A binder for this site on a bacterial plasmid stabilization protein has to handle grease and charge side by side. The target's helices and strands present hydrophobic residues, mostly leucines and phenylalanines, among aspartates and glutamates that are costly to strip of water without a polar partner. Every structure and binding change here comes from prediction, with nothing measured at the bench.

The target sequence: MNRSFRPEPEASVELEHAALWYEHERPGLGAEFLDAIDATLDRIAQWPDAAPRVGGLPSDVPARRAPVSGFPYHIAYLVMPAAIRILAFAHDNREPGYWFSRVKG

The starting nanobody, numbered sequentially along its chain: QVQLVESGGGLVQAGGSLRLSCAASGISLSRYVLAWYRQDPGKQRALVARIISRRIAVYDDSVKGRFTISRDNAKNTVHLQMNSLKPEDTAVYYCNAQKLPSTEEYWGQGTQVTVSS

Predicted starting complex, target first:
Amino acid sequence: MNRSFRPEPEASVELEHAALWYEHERPGLGAEFLDAIDATLDRIAQWPDAAPRVGGLPSDVPARRAPVSGFPYHIAYLVMPAAIRILAFAHDNREPGYWFSRVKG
Amino acid sequence: QVQLVESGGGLVQAGGSLRLSCAASGISLSRYVLAWYRQDPGKQRALVARIISRRIAVYDDSVKGRFTISRDNAKNTVHLQMNSLKPEDTAVYYCNAQKLPSTEEYWGQGTQVTVSS
Repeated sequence: MNRSFRPEPEASVELEHAALWYEHERPGLGAEFLDAIDATLDRIAQWPDAAPRVGGLPSDVPARRAPVSGFPYHIAYLVMPAAIRILAFAHDNREPGYWFSRVKG
Repeated sequence: QVQLVESGGGLVQAGGSLRLSCAASGISLSRYVLAWYRQDPGKQRALVARIISRRIAVYDDSVKGRFTISRDNAKNTVHLQMNSLKPEDTAVYYCNAQKLPSTEEYWGQGTQVTVSS
């Protein structure tokens, strides 16, 4: 069935901040970034198990990370029966695992 | 010269629905982050819903599952579908457009929503 995306509050802040940063670098680039994010989310919805697992989490927390084409970002997410939780819109250079606490809230 | 004009407010019984519309002139909404806010008397405006991207919208917890924000770039409008209305939803609702990356933003004049028990 069709799963909804449920972004964590911190992930929503990350998304808006990144879009603002790219738009400041060049008019229109924030929109390009958001289009790339949406394309990645479309692929996650279609193939939720295709992206690699994130290491360093308990075995009962099967989070995955999907790269965002054209930008140094990835989407960390966790598949639930009726929803896909978005744990982070993470810059590739951030310390790995900085978002791990978002798994439990 | 920028103008946001809300419509669709009014009086409705609890459990009913309203569809708020906001039409823009002088700007293209496709370049803006779009939101609906509400204001109770004597309080600050509070976020109800915001569109960040085609796939990501955020909602206040009190309206999740009942309200849906949507954008129509061809008509240069943003909408708020309000279902299962409760008396607590009574407020003035404002359309908001904020241009990235600035603090520049535009507000409509507001539309009253009143939900009777």

The binder's CDR2 makes most of the initial contacts. Its Arg50 pairs with the target's Glu16, Ser53 hydrogen-bonds to Asp38, and Arg54 and Arg55 reach Asp42, while Ile52 and Ile56 lie against Leu15. From CDR3, Leu100 and Pro101 rest on the target's Leu20 and Glu23.

S53V/R54V/I56N/V58M in the binder produces far looser predicted binding than the starting design. The variant has no reliable pose, so its contacts cannot be read. The swaps remove the side chains that bond to the target's Asp38 and Asp42 and put an amide where Ile56 met Leu15, Leu41 and Phe89, but no single swap can be blamed.

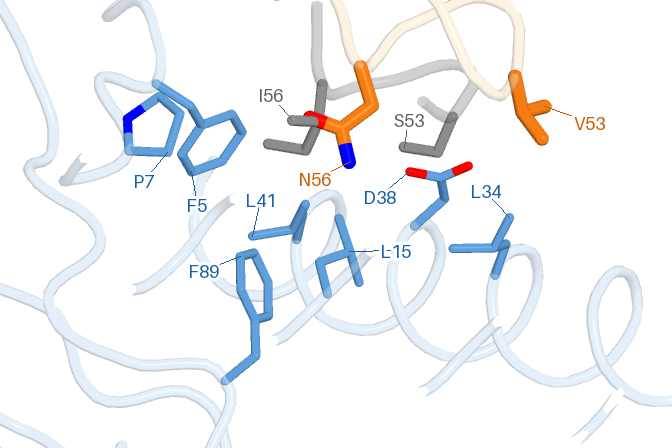
I56N and S53V laid onto the earlier pose near target Leu15, Asp38, Leu41 and Phe89, with old side chains gray, new ones orange and target residues blue. In every panel, a dashed line is a polar contact in that particular model; the description keeps to bonds found in a majority of the models.

Following R54L, predicted affinity decreases relative to the starting design. Leucine keeps the backbone hydrogen bond to the target's Asp38 but gives up arginine's packing on that residue and its salt bridge to Asp42. Those losses may contribute, though one substitution cannot show that the position needs a charge.

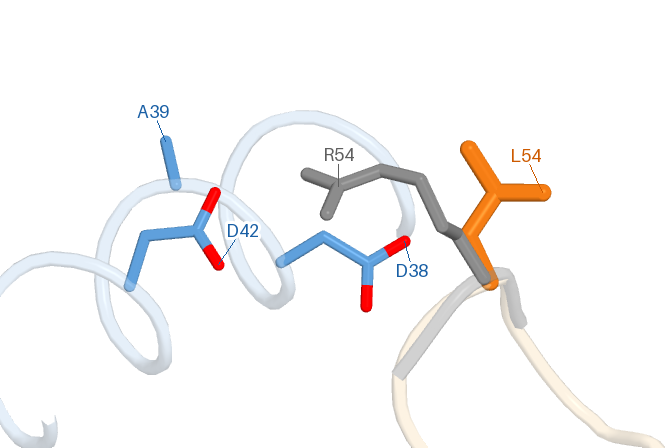
R54L beside target Asp38 and Asp42.

The binder with L100E should bind about as avidly as the starting design. Glutamate loses the target's Leu20 and lies against Glu23, putting like charges close together, while the binder's Ile56 picks up Pro7. The contacts do not make clear why the expected repulsion costs so little.

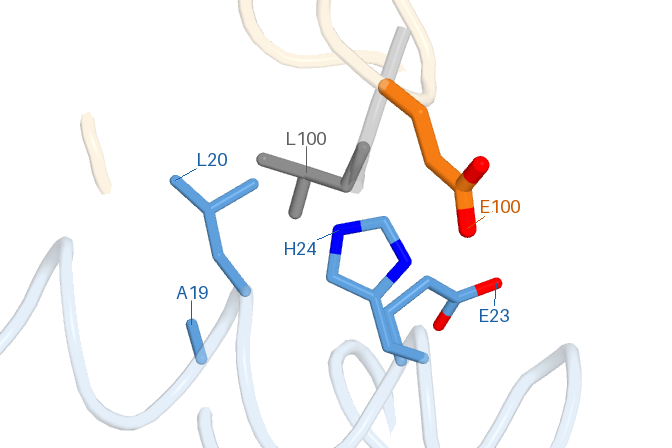
L100E with target Leu20 and Glu23.

Computed binding strength for L100V seems level with the starting design. The shorter side chain keeps the target's Leu20 and trades Glu23 for Ala19. With glutamate also tolerated, position 100 looks permissive, and neither swap is kept.

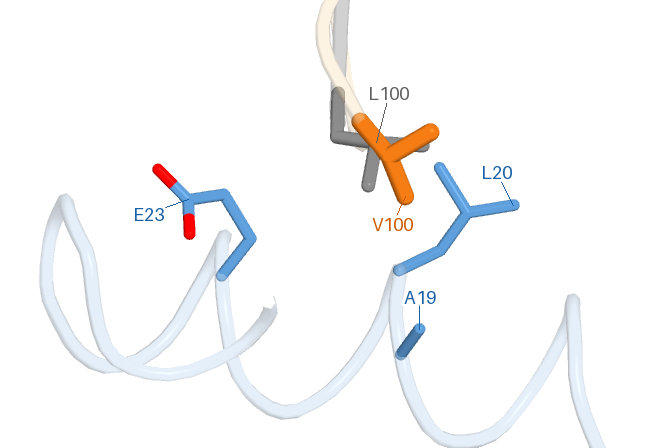
L100V with target Ala19, Leu20 and Glu23.

I52F produces looser predicted binding than the starting design. The ring still lies on the target's Leu15 and Glu16, but the binder's Arg50 loses its salt bridge to Glu16 and Ser53 comes off Leu34. The extra bulk probably pushes these neighbours away from their partners.

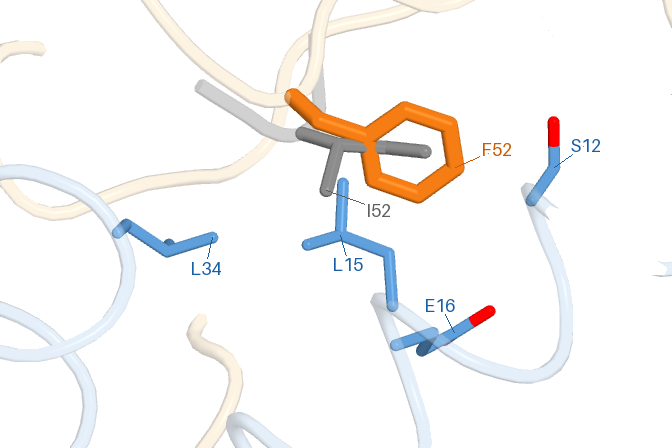
I52F among target Leu15, Glu16 and Leu34.

With P101L, modelled affinity stays about where it started. Leucine preserves proline's contacts with the target's Leu20 and Glu23 and extends to His24. The added contact brings no evident benefit, so proline stays.

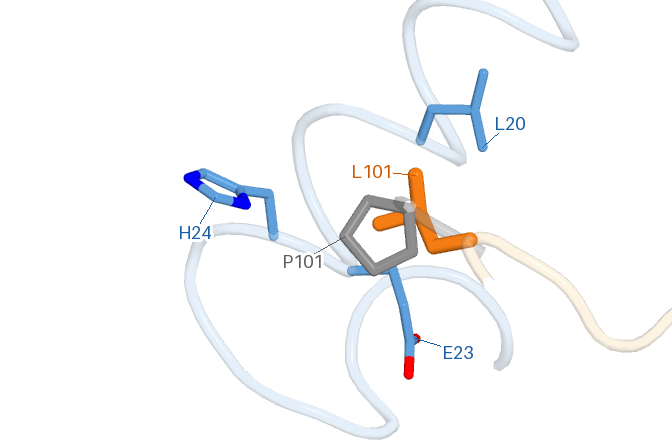
P101L against target Leu20, Glu23 and His24.

The I52T variant should bind far less avidly than the starting design, and it settles into no dependable pose. Threonine keeps isoleucine's β-branch but is smaller and carries a hydroxyl, presumably a poor match for the target's Leu15. Taken with the phenylalanine result, this suggests that both size and hydrophobicity matter here.

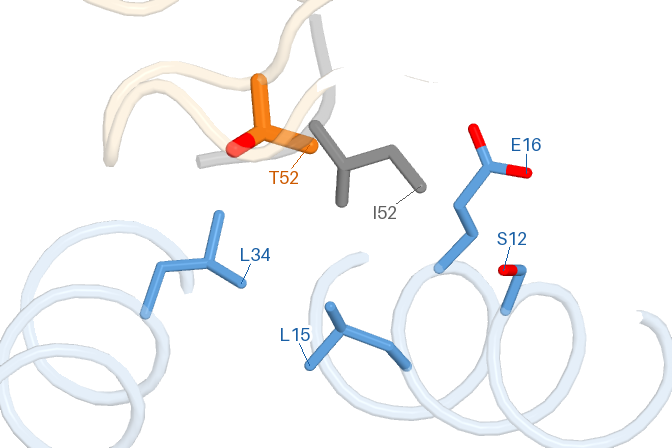
I52T laid onto the earlier pose, with target Leu15, Glu16 and Leu34.

Predicted binding strength for S30R/V33I is higher than for the starting design, and the pair is carried forward. In CDR1, Ser30 had no lasting contact, whereas Arg30 forms a salt bridge with the target's Asp35, and Ile33 leans on Glu16, which valine only grazed. The binder's Ile52 also gains Ser12 and Ile56 gains Pro7, though Arg55 stops packing on Asp42. Either swap, or both, could account for the improvement.

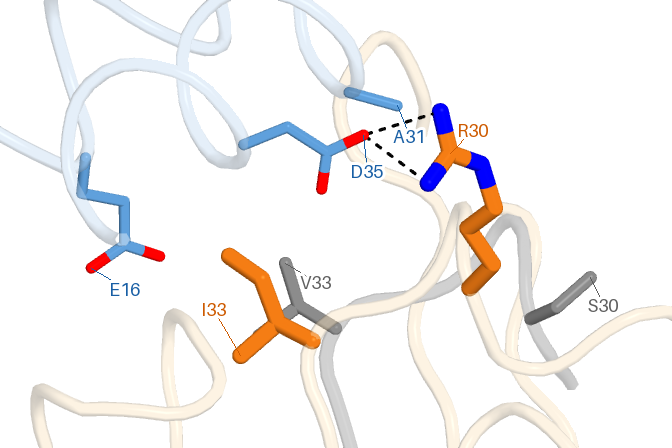
S30R and V33I with target Glu16, Ala31 and Asp35.

I33L/R55S/I56L/A57G produces far looser computed binding than the best design so far. Leu33 keeps the target's Glu16, and position 57 remains marginal. Ser55 hydrogen-bonds to Asp38 and touches Leu41 but loses Phe5 and the salt bridge to Asp42, while Leu56 exchanges Leu15 for Phe5. The cost plausibly arises at 55 or 56, but this variant cannot separate them.

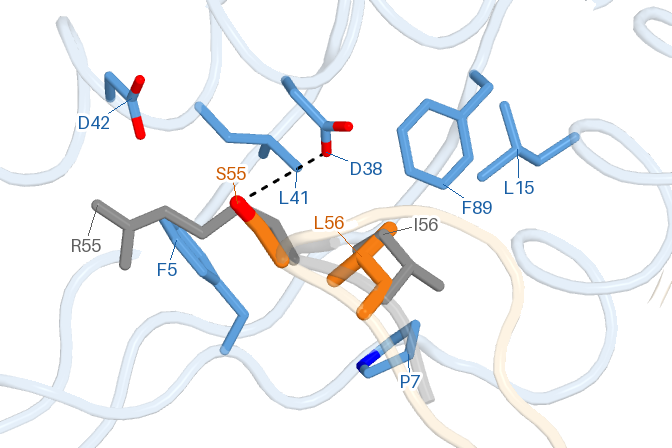
I56L and R55S among target Phe5, Leu15, Asp38, Leu41 and Asp42.

When P101L is made in the best design so far, predicted affinity is essentially maintained. Proline now only brushes the target's Leu20 and His24, and leucine packs against both, plus Glu23. The binder's Arg55 regains packing on Asp42 as Ile52 loses Ser12. Again, covering more of this patch earns nothing, and the swap is dropped.

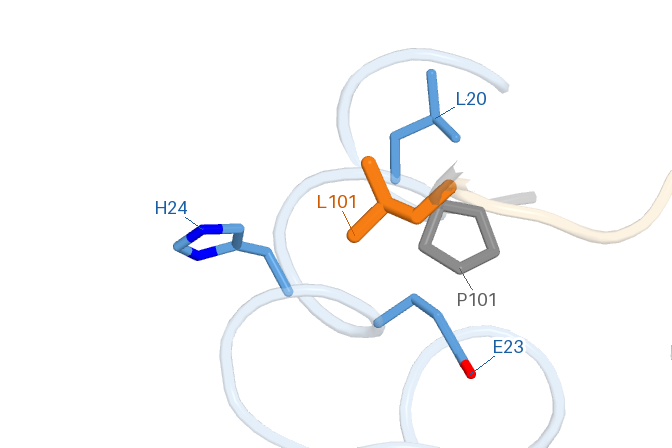
P101L beside target Leu20, Glu23 and His24.

The binder with P101G should bind far more avidly than the best design so far, and takes its place. Glycine merely skims the target's Leu20, Glu23 and His24, so direct contacts do not explain the gain. Since leucine also removes the proline ring without helping, the advantage may lie in glycine's small size or unusual backbone freedom, which could let CDR3 settle better.

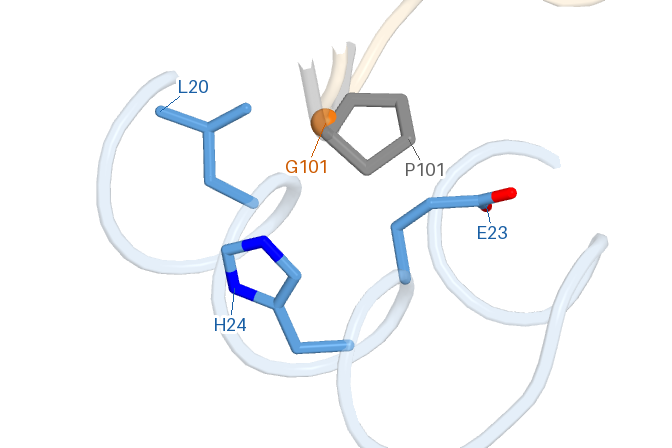
P101G near target Leu20, Glu23 and His24.

Modelled binding strength for R54V seems level with the best design so far, which stays unchanged. Like leucine earlier, valine keeps only the backbone hydrogen bond to the target's Asp38. The salt bridge from this position to Asp42 therefore looks dispensable, at least here. The contacts do not explain why leucine fared worse; both the side-chain shape and the surrounding design differ.

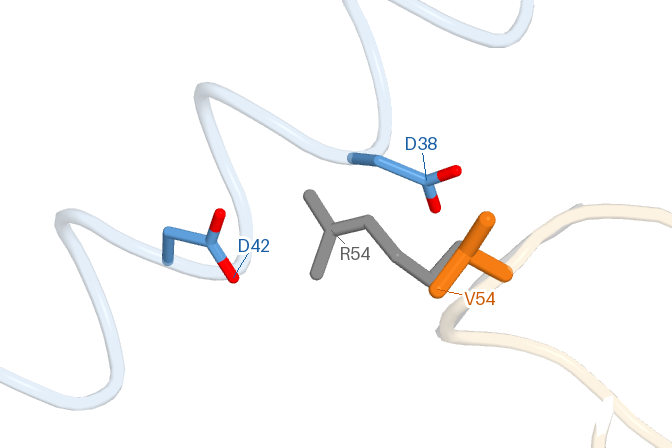
R54V beside target Asp38 and Asp42.

I52V/G101Y produces far looser predicted binding than the best design so far. Val52 keeps the target's Leu15 and adds Glu16, and Tyr101 spreads over Ala19, Leu20 and Glu23. Meanwhile the binder's Leu100 loses Ala19 and Leu20, and Ile33 loses Glu16. The ring may be displacing its neighbour, though the smaller residue at 52 could also be responsible.

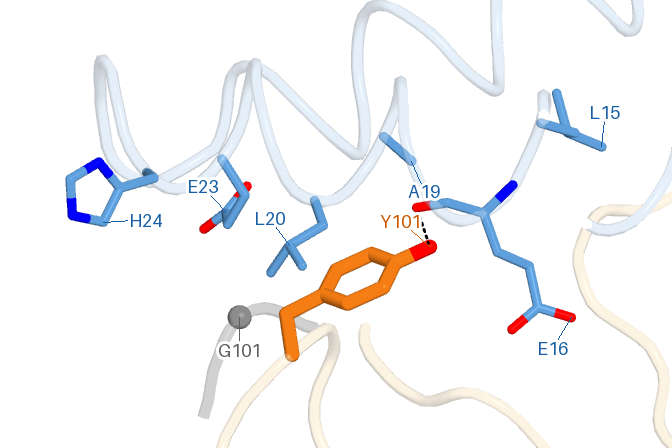
G101Y with target Ala19, Leu20 and Glu23.

Following I56S, computed affinity falls below that of the best design so far. Isoleucine nestles among the target's Pro7, Leu15, Leu41 and Phe89, whereas serine loses Pro7 and makes only glancing contact with the others and Asp38. A small polar group probably leaves this hydrophobic pocket unfilled.

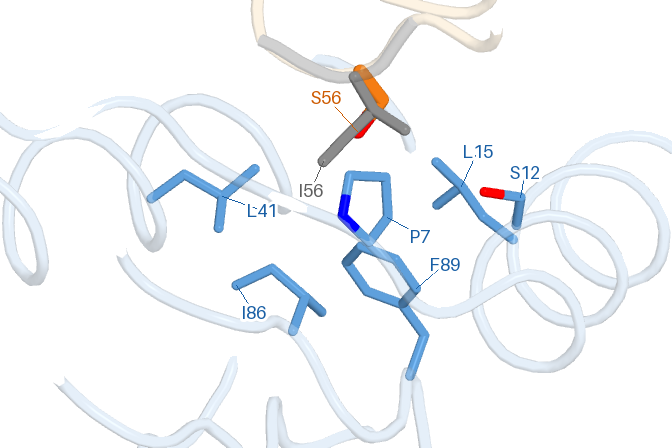
I56S among target Pro7, Leu15, Leu41 and Phe89.

The I56L variant should bind far less avidly than the best design so far. Leucine keeps the target's Pro7, Leu41 and Phe89 but misses Leu15, as it did in the earlier combination, and the binder's Ile52 gains Glu16 without making up for it. The isomers differ only in branching, so the pocket seems to select for shape. Why leucine costs even more than serine is not apparent from the contacts.

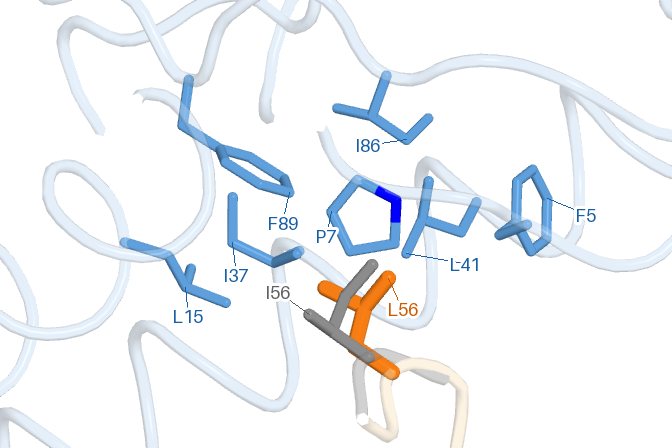
I56L among target Pro7, Leu15, Leu41 and Phe89.

Predicted binding strength for S53K/L100S is far lower than for the best design so far. Lys53 trades serine's hydrogen bond to the target's Asp38 for packing on it and a salt bridge to Asp35, which the binder's Arg30 loses. Arg54 gains a bridge to Asp38, but Arg55 loses its backbone bond there and Ile33 leaves Glu16. Ser100 gives up nearly all of leucine's hold on Ala19, Leu20, Glu23 and Gly30. Competition for Asp35 and lost packing are both plausible causes.

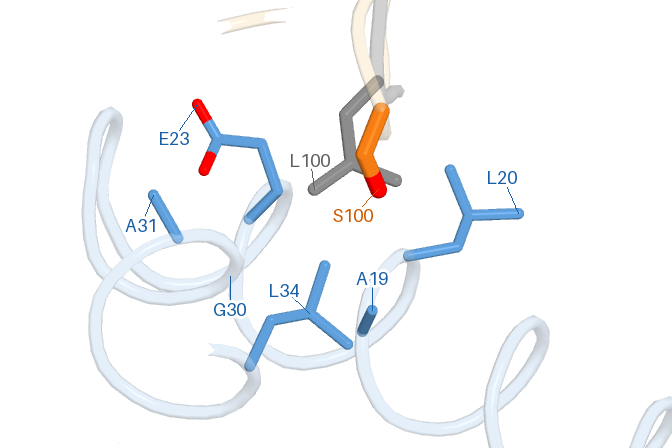
L100S near target Ala19, Leu20, Glu23 and Gly30.

R30F/R54I/R55Q/G101V produces far looser modelled binding than the best design so far. Phe30 finds no steady partner, abandoning the target's Ala31 and Asp35. Ile54 keeps Asp38 but loses Asp42, and Gln55 keeps Phe5 and Leu41 while replacing its salt bridge to Asp42 with a hydrogen bond. Val101 touches Glu23 as the binder's Leu100 loses Ala19 and Ser53 loses Leu34. Undoing two previously adopted swaps may matter, but none of the changes is isolated.

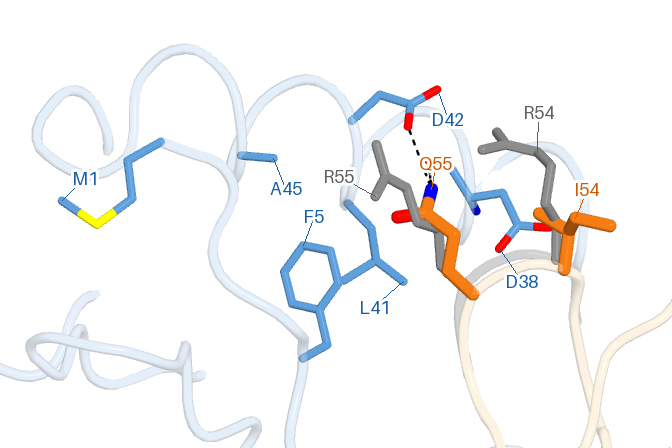
R55Q and R54I with target Phe5, Asp38, Leu41 and Asp42.

Following R31Y/R54V/R55H/Q98E, predicted affinity increases over the best design so far, and all four swaps are kept. Tyr31 rests on the target's Ala31, where arginine had only grazed Gly28. Val54 keeps the backbone bond to Asp38. His55 preserves that kind of bond too, along with packing on Phe5, Asp38 and Leu41, and meets Asp42 through a hydrogen bond instead of a salt bridge. Position 98 has no stable contact before or after. Valine alone was neutral, so the other swaps probably contribute, in unknown shares.

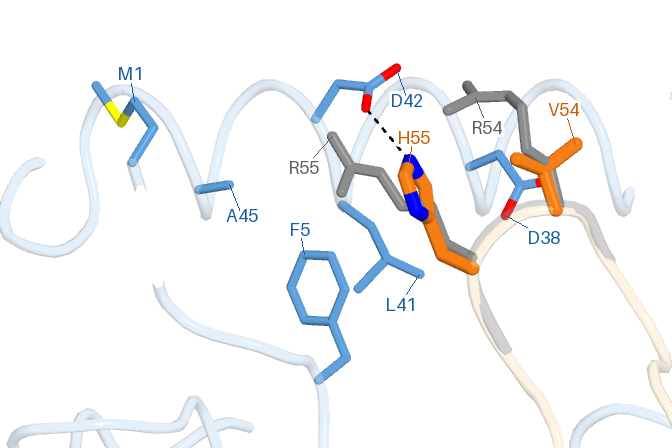
R55H and R54V with target Phe5, Asp38, Leu41 and Asp42.

This variant, S30R/R31Y/V33I/R54V/R55H/Q98E/P101G relative to the start, is the best overall, with a confidently modelled interface and far stronger predicted binding than the starting nanobody.

Its sequence: QVQLVESGGGLVQAGGSLRLSCAASGISLRYYILAWYRQDPGKQRALVARIISVHIAVYDDSVKGRFTISRDNAKNTVHLQMNSLKPEDTAVYYCNAEKLGSTEEYWGQGTQVTVSS

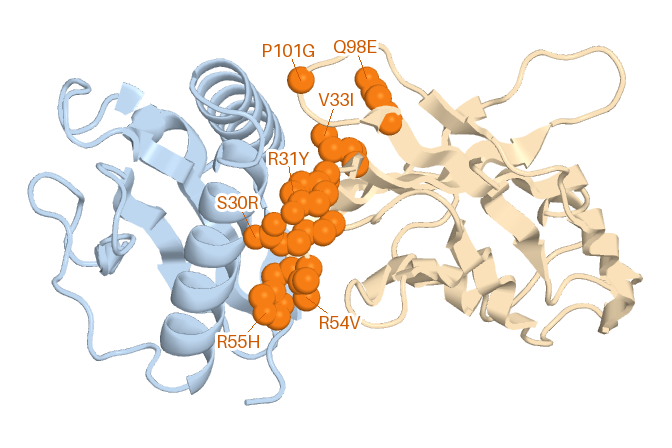
The final complex, target pale blue and binder pale orange, with side chains that differ from the start as orange spheres.

For this target, the predictions favor a closely fitted hydrophobic core in CDR2. The binder's Ile56 suits the pocket formed by the target's Pro7, Leu15, Leu41 and Phe89, where serine and even leucine are best avoided. Ile52, against Ser12, Leu15 and Leu34, is preferred over a bulky ring or a small polar group.

Around that core, the favored design meets the target's acids with Arg30 at Asp35, Arg50 at Glu16, and Ser53 and the backbone of 54 and 55 at Asp38, though these pairings were not tested singly. Asp42 does not appear to need a salt bridge: valine serves at 54, and histidine at 55 supplies a hydrogen bond while covering Phe5 and Leu41. Tyr31 and Ile33 add CDR1 packing of uncertain individual value. In CDR3, position 100 keeps leucine but tolerated valine and glutamate early on, while the predictions strongly favor glycine at 101, where larger side chains add contact with no sign of better binding.